An arginine on a helix, flanked by leucines and other charged residues, marks the site on this target, a Mov34/MPN/PAD-1 family protein from Bradyrhizobium. The binder is a nanobody, numbered sequentially rather than by an antibody scheme. All structures and binding effects here are computed and would need experiments to confirm them.

Target: MINCPVSMIDETLTFLRAAGERNSECVVLWLGRPRPEGADIVEAYLPHQIARADRFQIPPEGMDMLRTKLRSGRLMVAAQVHSHPQEAFHSKADDAWAIVRHERALSLVVPRFARDTSLANFVEQTKVFRFSDRATWDEVPRAQVVQECLRIL

Starting nanobody: QVQLVESGGGLAKPGGSLRLSCVATGTISKDYDAGWYRQAPGKDRELVAEIFISGRANYADSVKGRFTISRDDAKNAVYLQMSDLKSEDTAVYYCNIWDSPGGLFGPDSIDYWGQGTRVTVSS

Folding the sequences together gives this model.
């Protein structure tokens, strides 16, 4: 279970919409402090990235900057949140380029460049995937997202 | 079980050179970053230099142009070449490896630290 303040969701959606105005996907990382079975999110981090209408990639220098930030703050990446131009799903490309790969890591996909997404409908519109002990991204049923994955504060 | 073994410290004169070595025993992932920190008496530990898996390095302003960090992944070794040493470089130097075994950026990421090697710069 990750605890995510409302402000982190607001900042995330702002980043995703800004990239969408440029016809571009975008990834935002939720950085948090570890808990026994989750994390407390303290930052919605926009990594240095190269993004297109149908993909994103963090180049080596962007990964270096992320590593420095995580190490200096003793933080983890609890979730990645990215946008798609249309439907929310987890593609083979999303699997291959996933930033987080620890057990119970979350990948959230927001449809339509977040154009229709708000705090009020975030859970409804967002598809949530969880990294399994079999190294697969398993979709979390919408009814279980707030019970098992995401607590909005 | 990973342990970091530091060597190469000691006494130097101003303007002199030293080379610190840090060798990791055991198995670390291929996605580690490394760094050298130092702590002078009565001061907080500070970053001196870091090197990423990409080979890119970052330096504290106080050592730029004088120190060079490097890594040898075949030996699991990290080095700090110190040149043009100054009295203000006197400190205990610590090797650090930050390793994320099993999953990048997860709760199982581990900082490994050496025990420190003393560098004294005096006339």
């Amino acid at each position: 279970m990750i605890n995510c303040p409302v402000s982190m969701i607001d900042e995330t959606l702002t980043f995703l919409r800004a990239a969408g105005e440029r016809n571009s996907e975008c990834v935002v990382l939720w950085l948090g402090r570890p808990r026994p079975e989750g994390a407390d999110i303290v930052e919605a981090y926009l990594p240095h990235q190269i993004a297109r209408a149908d993909r994103f990639q963090i180049p080596p220098e962007g990964m270096d900057m992320l590593r420095t930030k995580l190490r200096s703050g003793r933080l983890m990446v609890a979730a990645q949140v990215h946008s798609h131009p249309q439907e929310a799903f987890h593609s083979k490309a999303d699997d291959a380029w996933a930033i987080v790969r620890h057990e119970r890591a979350l990948s959230l996909v927001v449809p339509r460049f977040a154009r229709d997404t708000s705090l009020a409908n975030f859970v409804e519109q967002t598809k949530v995937f969880r990294f399994s002990d079999r190294a697969t991204w398993d979709e979390v049923p919408r009814a279980q997202v707030v019970q098992e994955c995401l607590r909005i504060l | 079980q990973v342990q970091l073994v530091e060597s190469g410290g000691g006494l130097a004169k101003p303007g002199g050179s030293l080379r610190l070595s840090c060798v990791a025993t055991g198995t670390i992932s291929k996605d580690y970053d490394a760094g050298w920190y130092r702590q002078a008496p009565g001061k907080d530990r500070e970053l001196v230099a870091e090197i990423f898996i990409s080979g890119r390095a970052n330096y504290a302003d106080s050592v730029k142009g004088r120190f060079t960090i490097s890594r040898d992944d075949a030996k699991n070794a990290v080095y700090l070449q110190m040149s043009d040493l100054k009295s203000e470089d006197t400190a205990v130097y610590y090797c650090n490896i930050w390793d994320s075994p099993g999953g990048l950026f997860g709760p199982d990421s581990i900082d490994y630290w050496g025990q420190g090697t003393r560098v004294t710069v005096s006339s």

That arginine, target Arg67, starts in a salt bridge with binder Asp33 in CDR1. CDR2 meets target Asp64, Thr68 and Arg71, while CDR3 reaches across the helix to the strand carrying target Met76 and Val77. Each step is made on the current lead and compared with it.

Step 1 is G103Y+F105L in CDR3. Gly103 grazes target Arg101 and His102, while Phe105 lies against target Leu66, Arg67, Leu70 and Val77, pairing its backbone with Val77. The variant is predicted to bind worse. It has no reliable pose, and either the added bulk or the lost ring could be responsible.

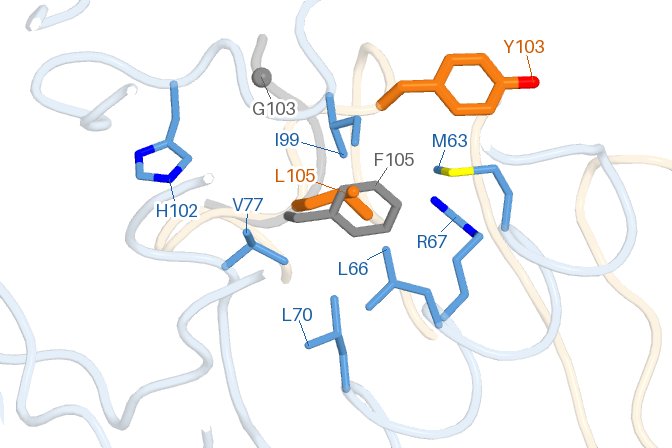
G103Y+F105L near target Leu66, Arg67, Leu70, Val77 and His102, with old side chains gray, new ones orange and target residues blue. Only one of the repeated predictions is pictured each time, with dashes for its possible hydrogen bonds; the description keeps to bonds found in a majority of the models.

Step 2, F105V, changes only that phenylalanine between the target's helix and strand. Predicted affinity is lower. No pose is trustworthy, but valine is probably too short to cover this hydrophobic patch.

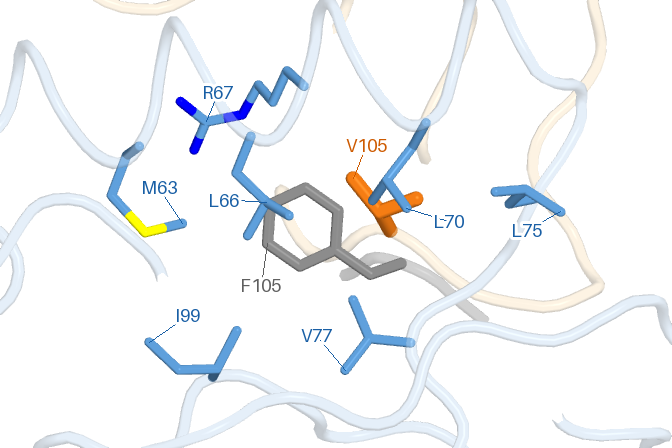
F105V among target Met63, Leu66, Leu70 and Val77.

Step 3, F52Y+R56K, alters two CDR2 residues resting on target Asp64, with which Arg56 also forms a salt bridge. The pair is predicted to be deleterious. Without a dependable pose, neither conservative swap can be singled out.

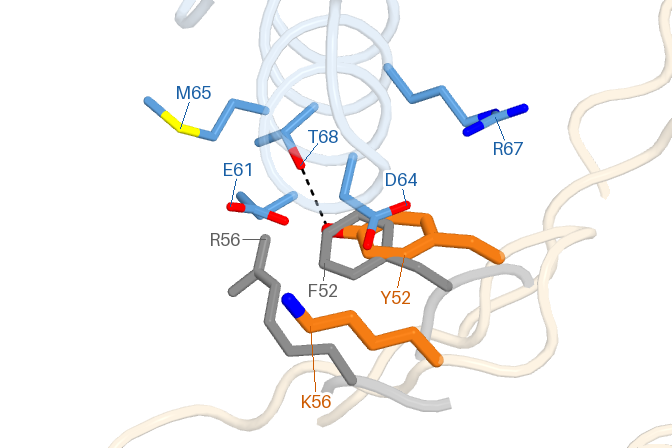
F52Y+R56K beside target Asp64, Arg67 and Thr68.

Step 4, W98P, replaces a CDR3 tryptophan lying on target Leu70 and Arg71. Predicted affinity is far lower, and the placement is uncertain. Proline removes a broad ring and restricts the backbone, so both packing and loop shape may suffer.

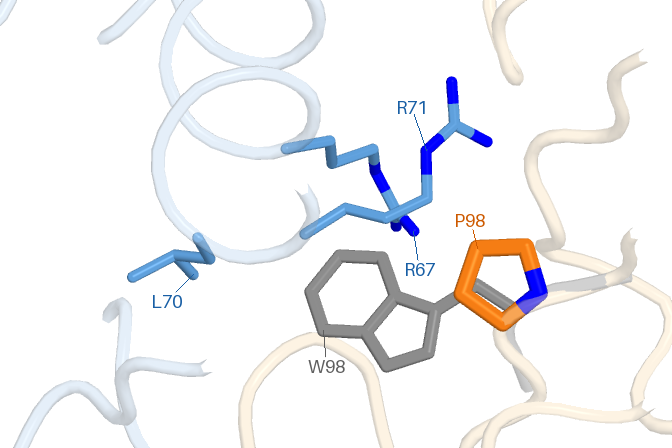
W98P laid onto the earlier pose, with target Arg67, Leu70 and Arg71.

Step 5 is L104T+P107F in CDR3. Leu104 skims target Arg67 and the loop from Ile99 to His102, and Pro107 sits on target Met76 and His102. The pair is predicted to be neutral and is not kept. Thr104 meets target Arg101 and His102, with a backbone hydrogen bond to the latter, while Phe107 contacts target Pro34, Gly38 and Met76. The new contacts may simply replace the old.

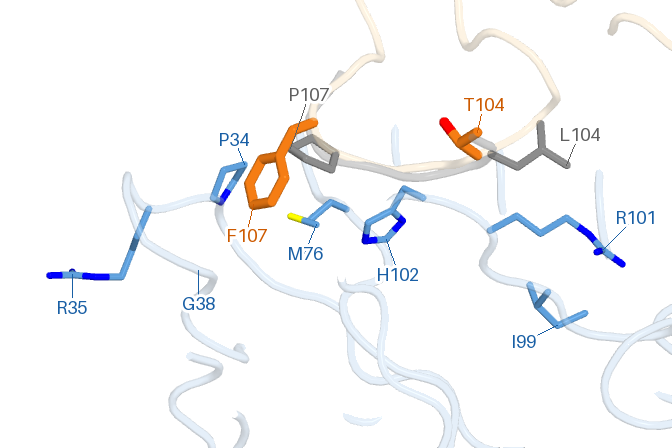
L104T+P107F near target Pro34, Gly38, Met76, Arg101 and His102.

Step 6 is S54T+S109L. Ser54 in CDR2 brushes target Asp64, and Ser109 in CDR3 has no lasting contact. The variant is predicted to bind better and becomes the current lead. Thr54 hydrogen-bonds to target Asp64, while Leu109 lies against target Arg71 and makes a backbone hydrogen bond to target Arg74. Elsewhere, binder Asp33 trades its packing against target Arg67 for an added salt bridge to Arg71, binder Arg56 reaches target Pro60, and binder Ser100 hydrogen-bonds to target Arg67. Leucine suits an arginine's hydrocarbon stem and threonine may hold its hydroxyl more steadily, so either swap could contribute.

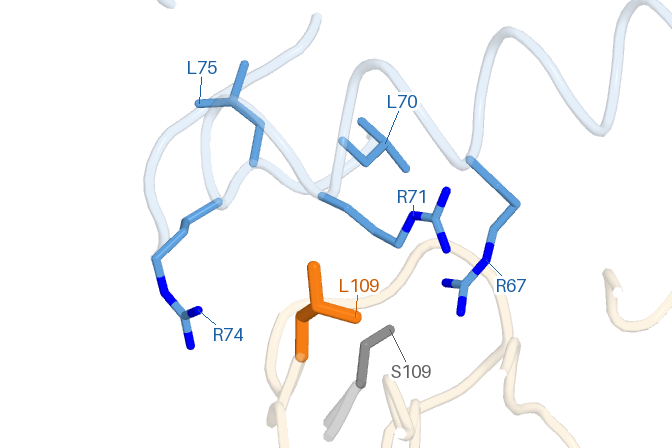
S109L beside target Leu70, Arg71 and Arg74.

Step 7 is D33E+P107V. Asp33 bridges target Arg67 and Arg71, and Pro107 now rests on target Pro34, Met76 and His102. The variant is predicted to bind far worse and has no credible pose. A longer acid might miss the arginines, or CDR3 might loosen without proline.

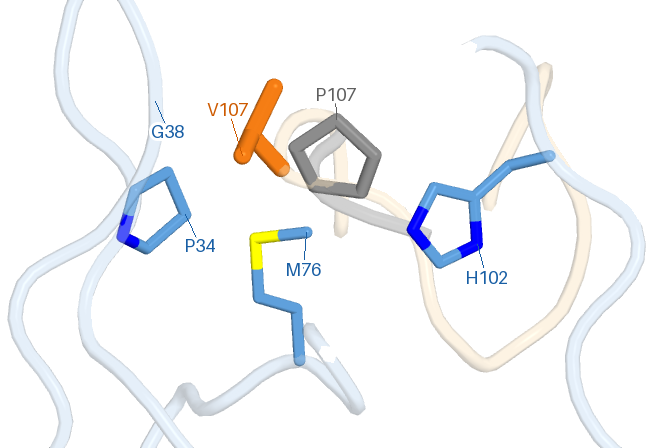
P107V laid onto the earlier pose, with target Pro34, Met76 and His102.

Step 8, D31Y, changes a CDR1 residue at the fringe of target Arg67. Predicted affinity is about the same, so the current lead stays. Tyrosine makes equally marginal contact, which probably explains the indifference.

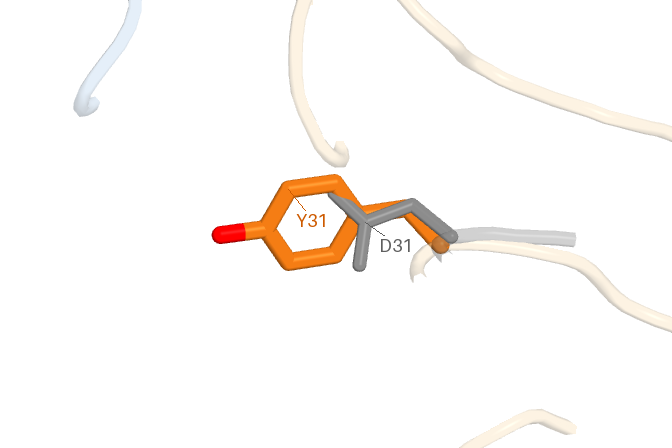
D31Y, with no target residue close enough to be drawn.

Step 9, G106I, replaces a CDR3 glycine in faint contact with target Met76 and His102. It is predicted to be strongly deleterious, and no clear pose emerges. A branched side chain may crowd the target or distort the loop between binder Phe105 and Pro107.

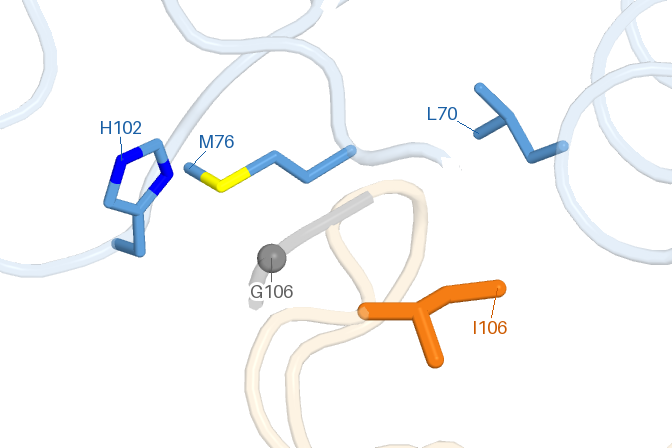
G106I near target Leu70, Met76 and His102.

Step 10, L104Y+G106W, changes the same glycine along with Leu104, which now lies against target Arg67 and makes a backbone hydrogen bond to it. Predicted affinity is far lower, with no reliable pose. Given step 9, bulk at position 106 is a plausible cause.

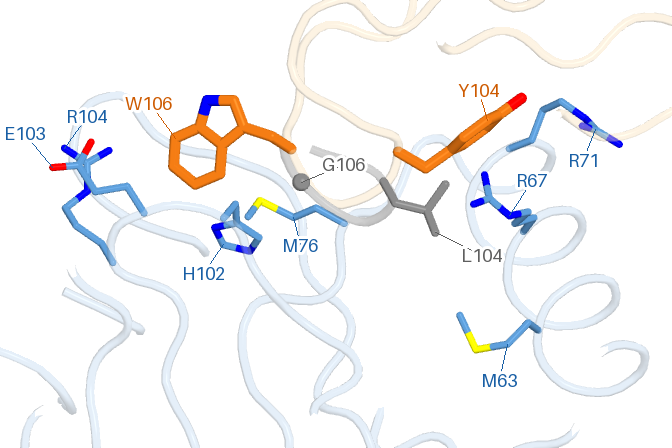
L104Y+G106W near target Met63, Arg67, Met76 and His102.

Step 11, D111V, replaces the CDR3 aspartate that forms a salt bridge with target Arg74. The swap is predicted to be beneficial and joins the current lead. Val111 hardly reaches that arginine, while binder Phe52 gains packing against target Arg67. An exposed salt bridge may scarcely repay the cost of shedding water, though the contacts do not fully explain the gain.

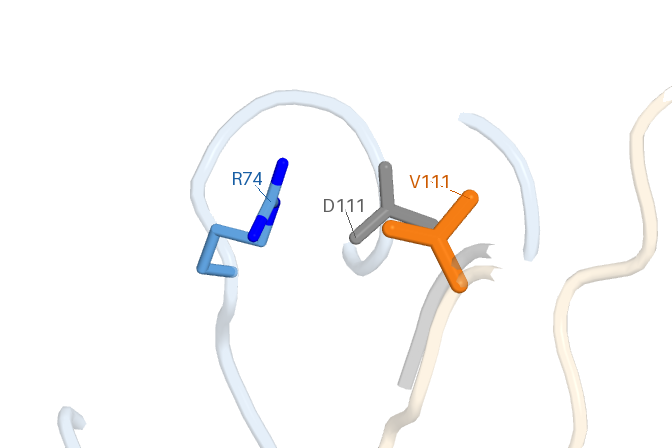
D111V beside target Arg74.

Step 12, E50Y, replaces the CDR2 glutamate paired with target Arg71. The variant is predicted to bind far worse and cannot be placed with confidence. This charge pair may matter more than the one in step 11, or the ring may not fit.

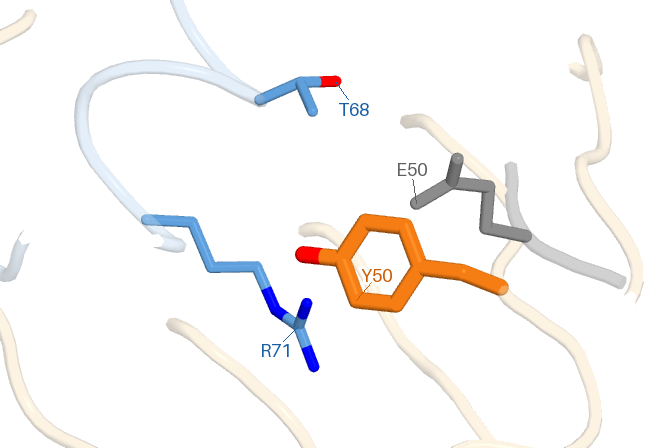
E50Y beside target Thr68 and Arg71.

Step 13, F52Y, adds a hydroxyl to the ring lying on target Asp64 and Arg67. Predicted affinity is far lower. Tyr52 keeps that packing and gains a hydrogen bond to target Thr68, but binder Trp98, Ser100 and Leu104 all lose theirs to target Arg67. Accommodating the hydroxyl seems to disturb CDR3's hold, which may also bear on step 3.

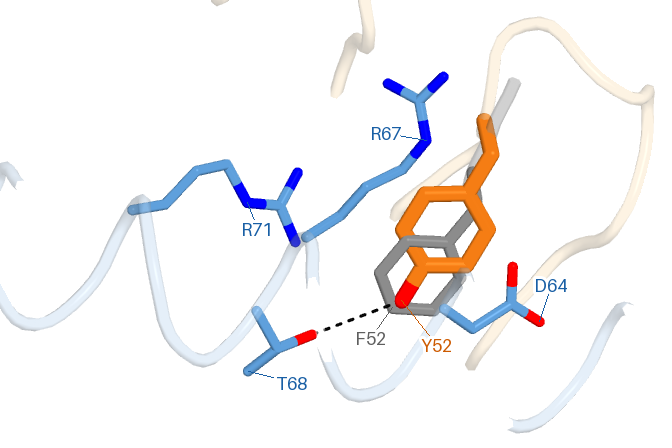
F52Y among target Asp64, Arg67, Thr68 and Arg71.

Step 14 is T54S+I110Y. Thr54 hydrogen-bonds to target Asp64, while Ile110 in CDR3 has no stable contact. The pair is predicted to be neutral and is set aside. Ser54 only grazes the aspartate, Tyr110 finds no steady partner, and binder Leu109 slips off target Arg71. The lost contacts appear dispensable, unless the tyrosine compensates indirectly.

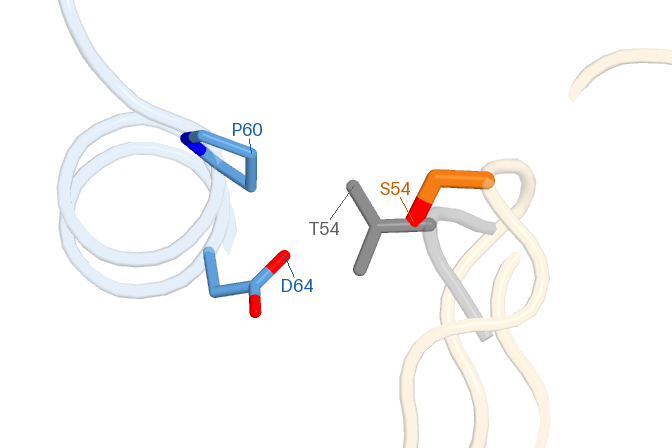
T54S near target Pro60 and Asp64.

Step 15 is W98F+P107L. Trp98 now lies on target Arg71 and Arg74 and has a backbone hydrogen bond to Arg67, and Pro107 covers target Pro34, Met76 and His102. The pair is predicted to be strongly deleterious, leaving no dependable pose. The smaller ring, a more flexible loop or both could be at fault.

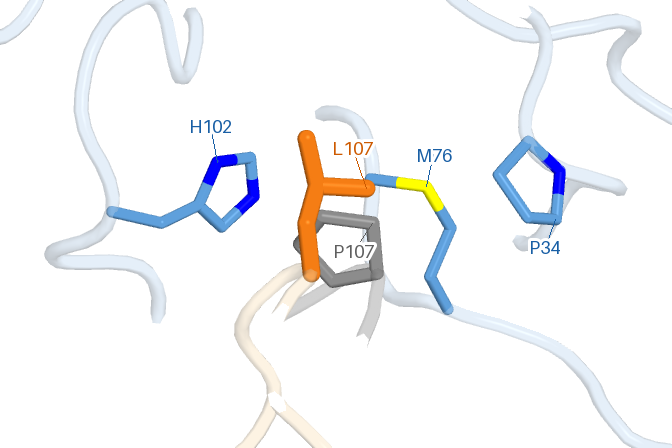
P107L near target Pro34, Met76 and His102.

Step 16 is D31Y+L104Y. Asp31 brushes target Arg67, which Leu104 holds through packing and a backbone hydrogen bond. Predicted affinity is higher, and both swaps enter the current lead. Each tyrosine keeps its predecessor's contacts, while binder Thr54 gains packing against target Pro60 and binder Leu109 against target Arg74. D31Y alone is neutral on an earlier lead, which hints at a role for Tyr104, whose ring suits an arginine, but L104Y is never tested alone.

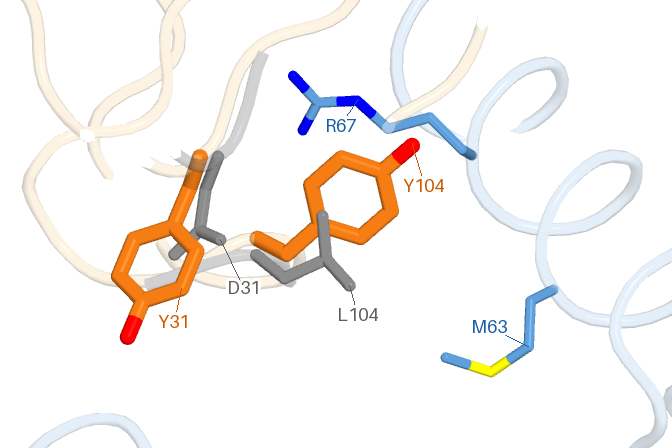
D31Y+L104Y with target Met63 and Arg67.

Step 17 is Y31F+T54I. Tyr31 skims target Arg67, and Thr54 touches target Pro60 and hydrogen-bonds to Asp64. The variant is predicted to bind far worse. It adopts a different pose, with Ile54 against target Phe131 and Phe31 lacking steady contact. Losing one or both hydroxyls may destabilize the earlier arrangement.

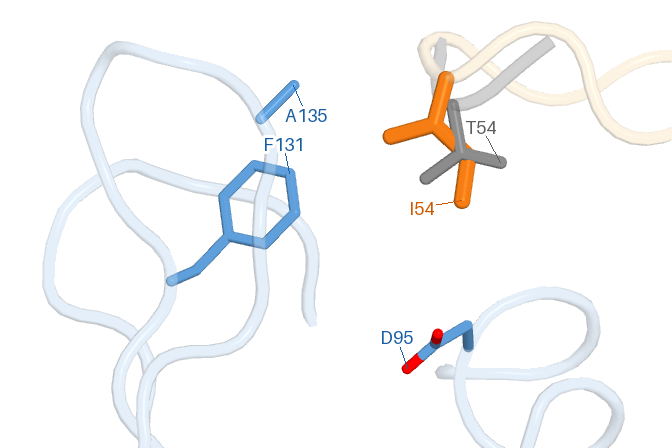
T54I with the old binder laid onto the new pose, near target Asp95, Phe131 and Ala135.

The best design is the lead from step 16, carrying D31Y+S54T+L104Y+S109L+D111V. It is predicted to bind far better than the start, and its interface is modelled with confidence.

Final nanobody: QVQLVESGGGLAKPGGSLRLSCVATGTISKYYDAGWYRQAPGKDRELVAEIFITGRANYADSVKGRFTISRDDAKNAVYLQMSDLKSEDTAVYYCNIWDSPGGYFGPDLIVYWGQGTRVTVSS

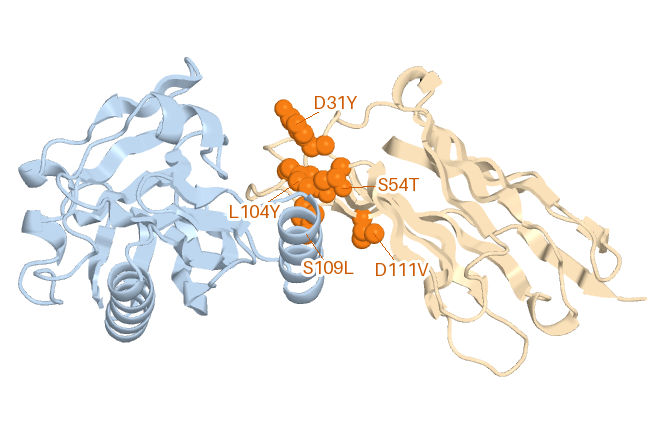
The final complex, with the target pale blue, the binder pale orange and side chains that differ from the start as orange spheres.

The predictions favor a binder that surrounds target Arg67 and Arg71 with acids and broad side chains. Binder Asp33 and Glu50 supply the charge, Phe52, Trp98, Tyr104 and Leu109 supply the packing, and Ser100 joins the CDR3 backbone in hydrogen-bonding to target Arg67. Near target Asp64, they favor binder Arg56 and a small hydroxyl-bearing residue at 54. The hydrophobic patch around target Leu66, Leu70 and Val77 prefers phenylalanine at binder position 105, followed by glycine at 106. Proline suits 107, although phenylalanine is tolerated there alongside Thr104, and valine is preferred to an acid at 111.

The predictions argue against smaller aliphatic residues at binder position 105, bulk at 106, proline at 98 and tyrosine at 50 or 52. A new hydrogen bond appears to be a poor trade if it costs the network around target Arg67.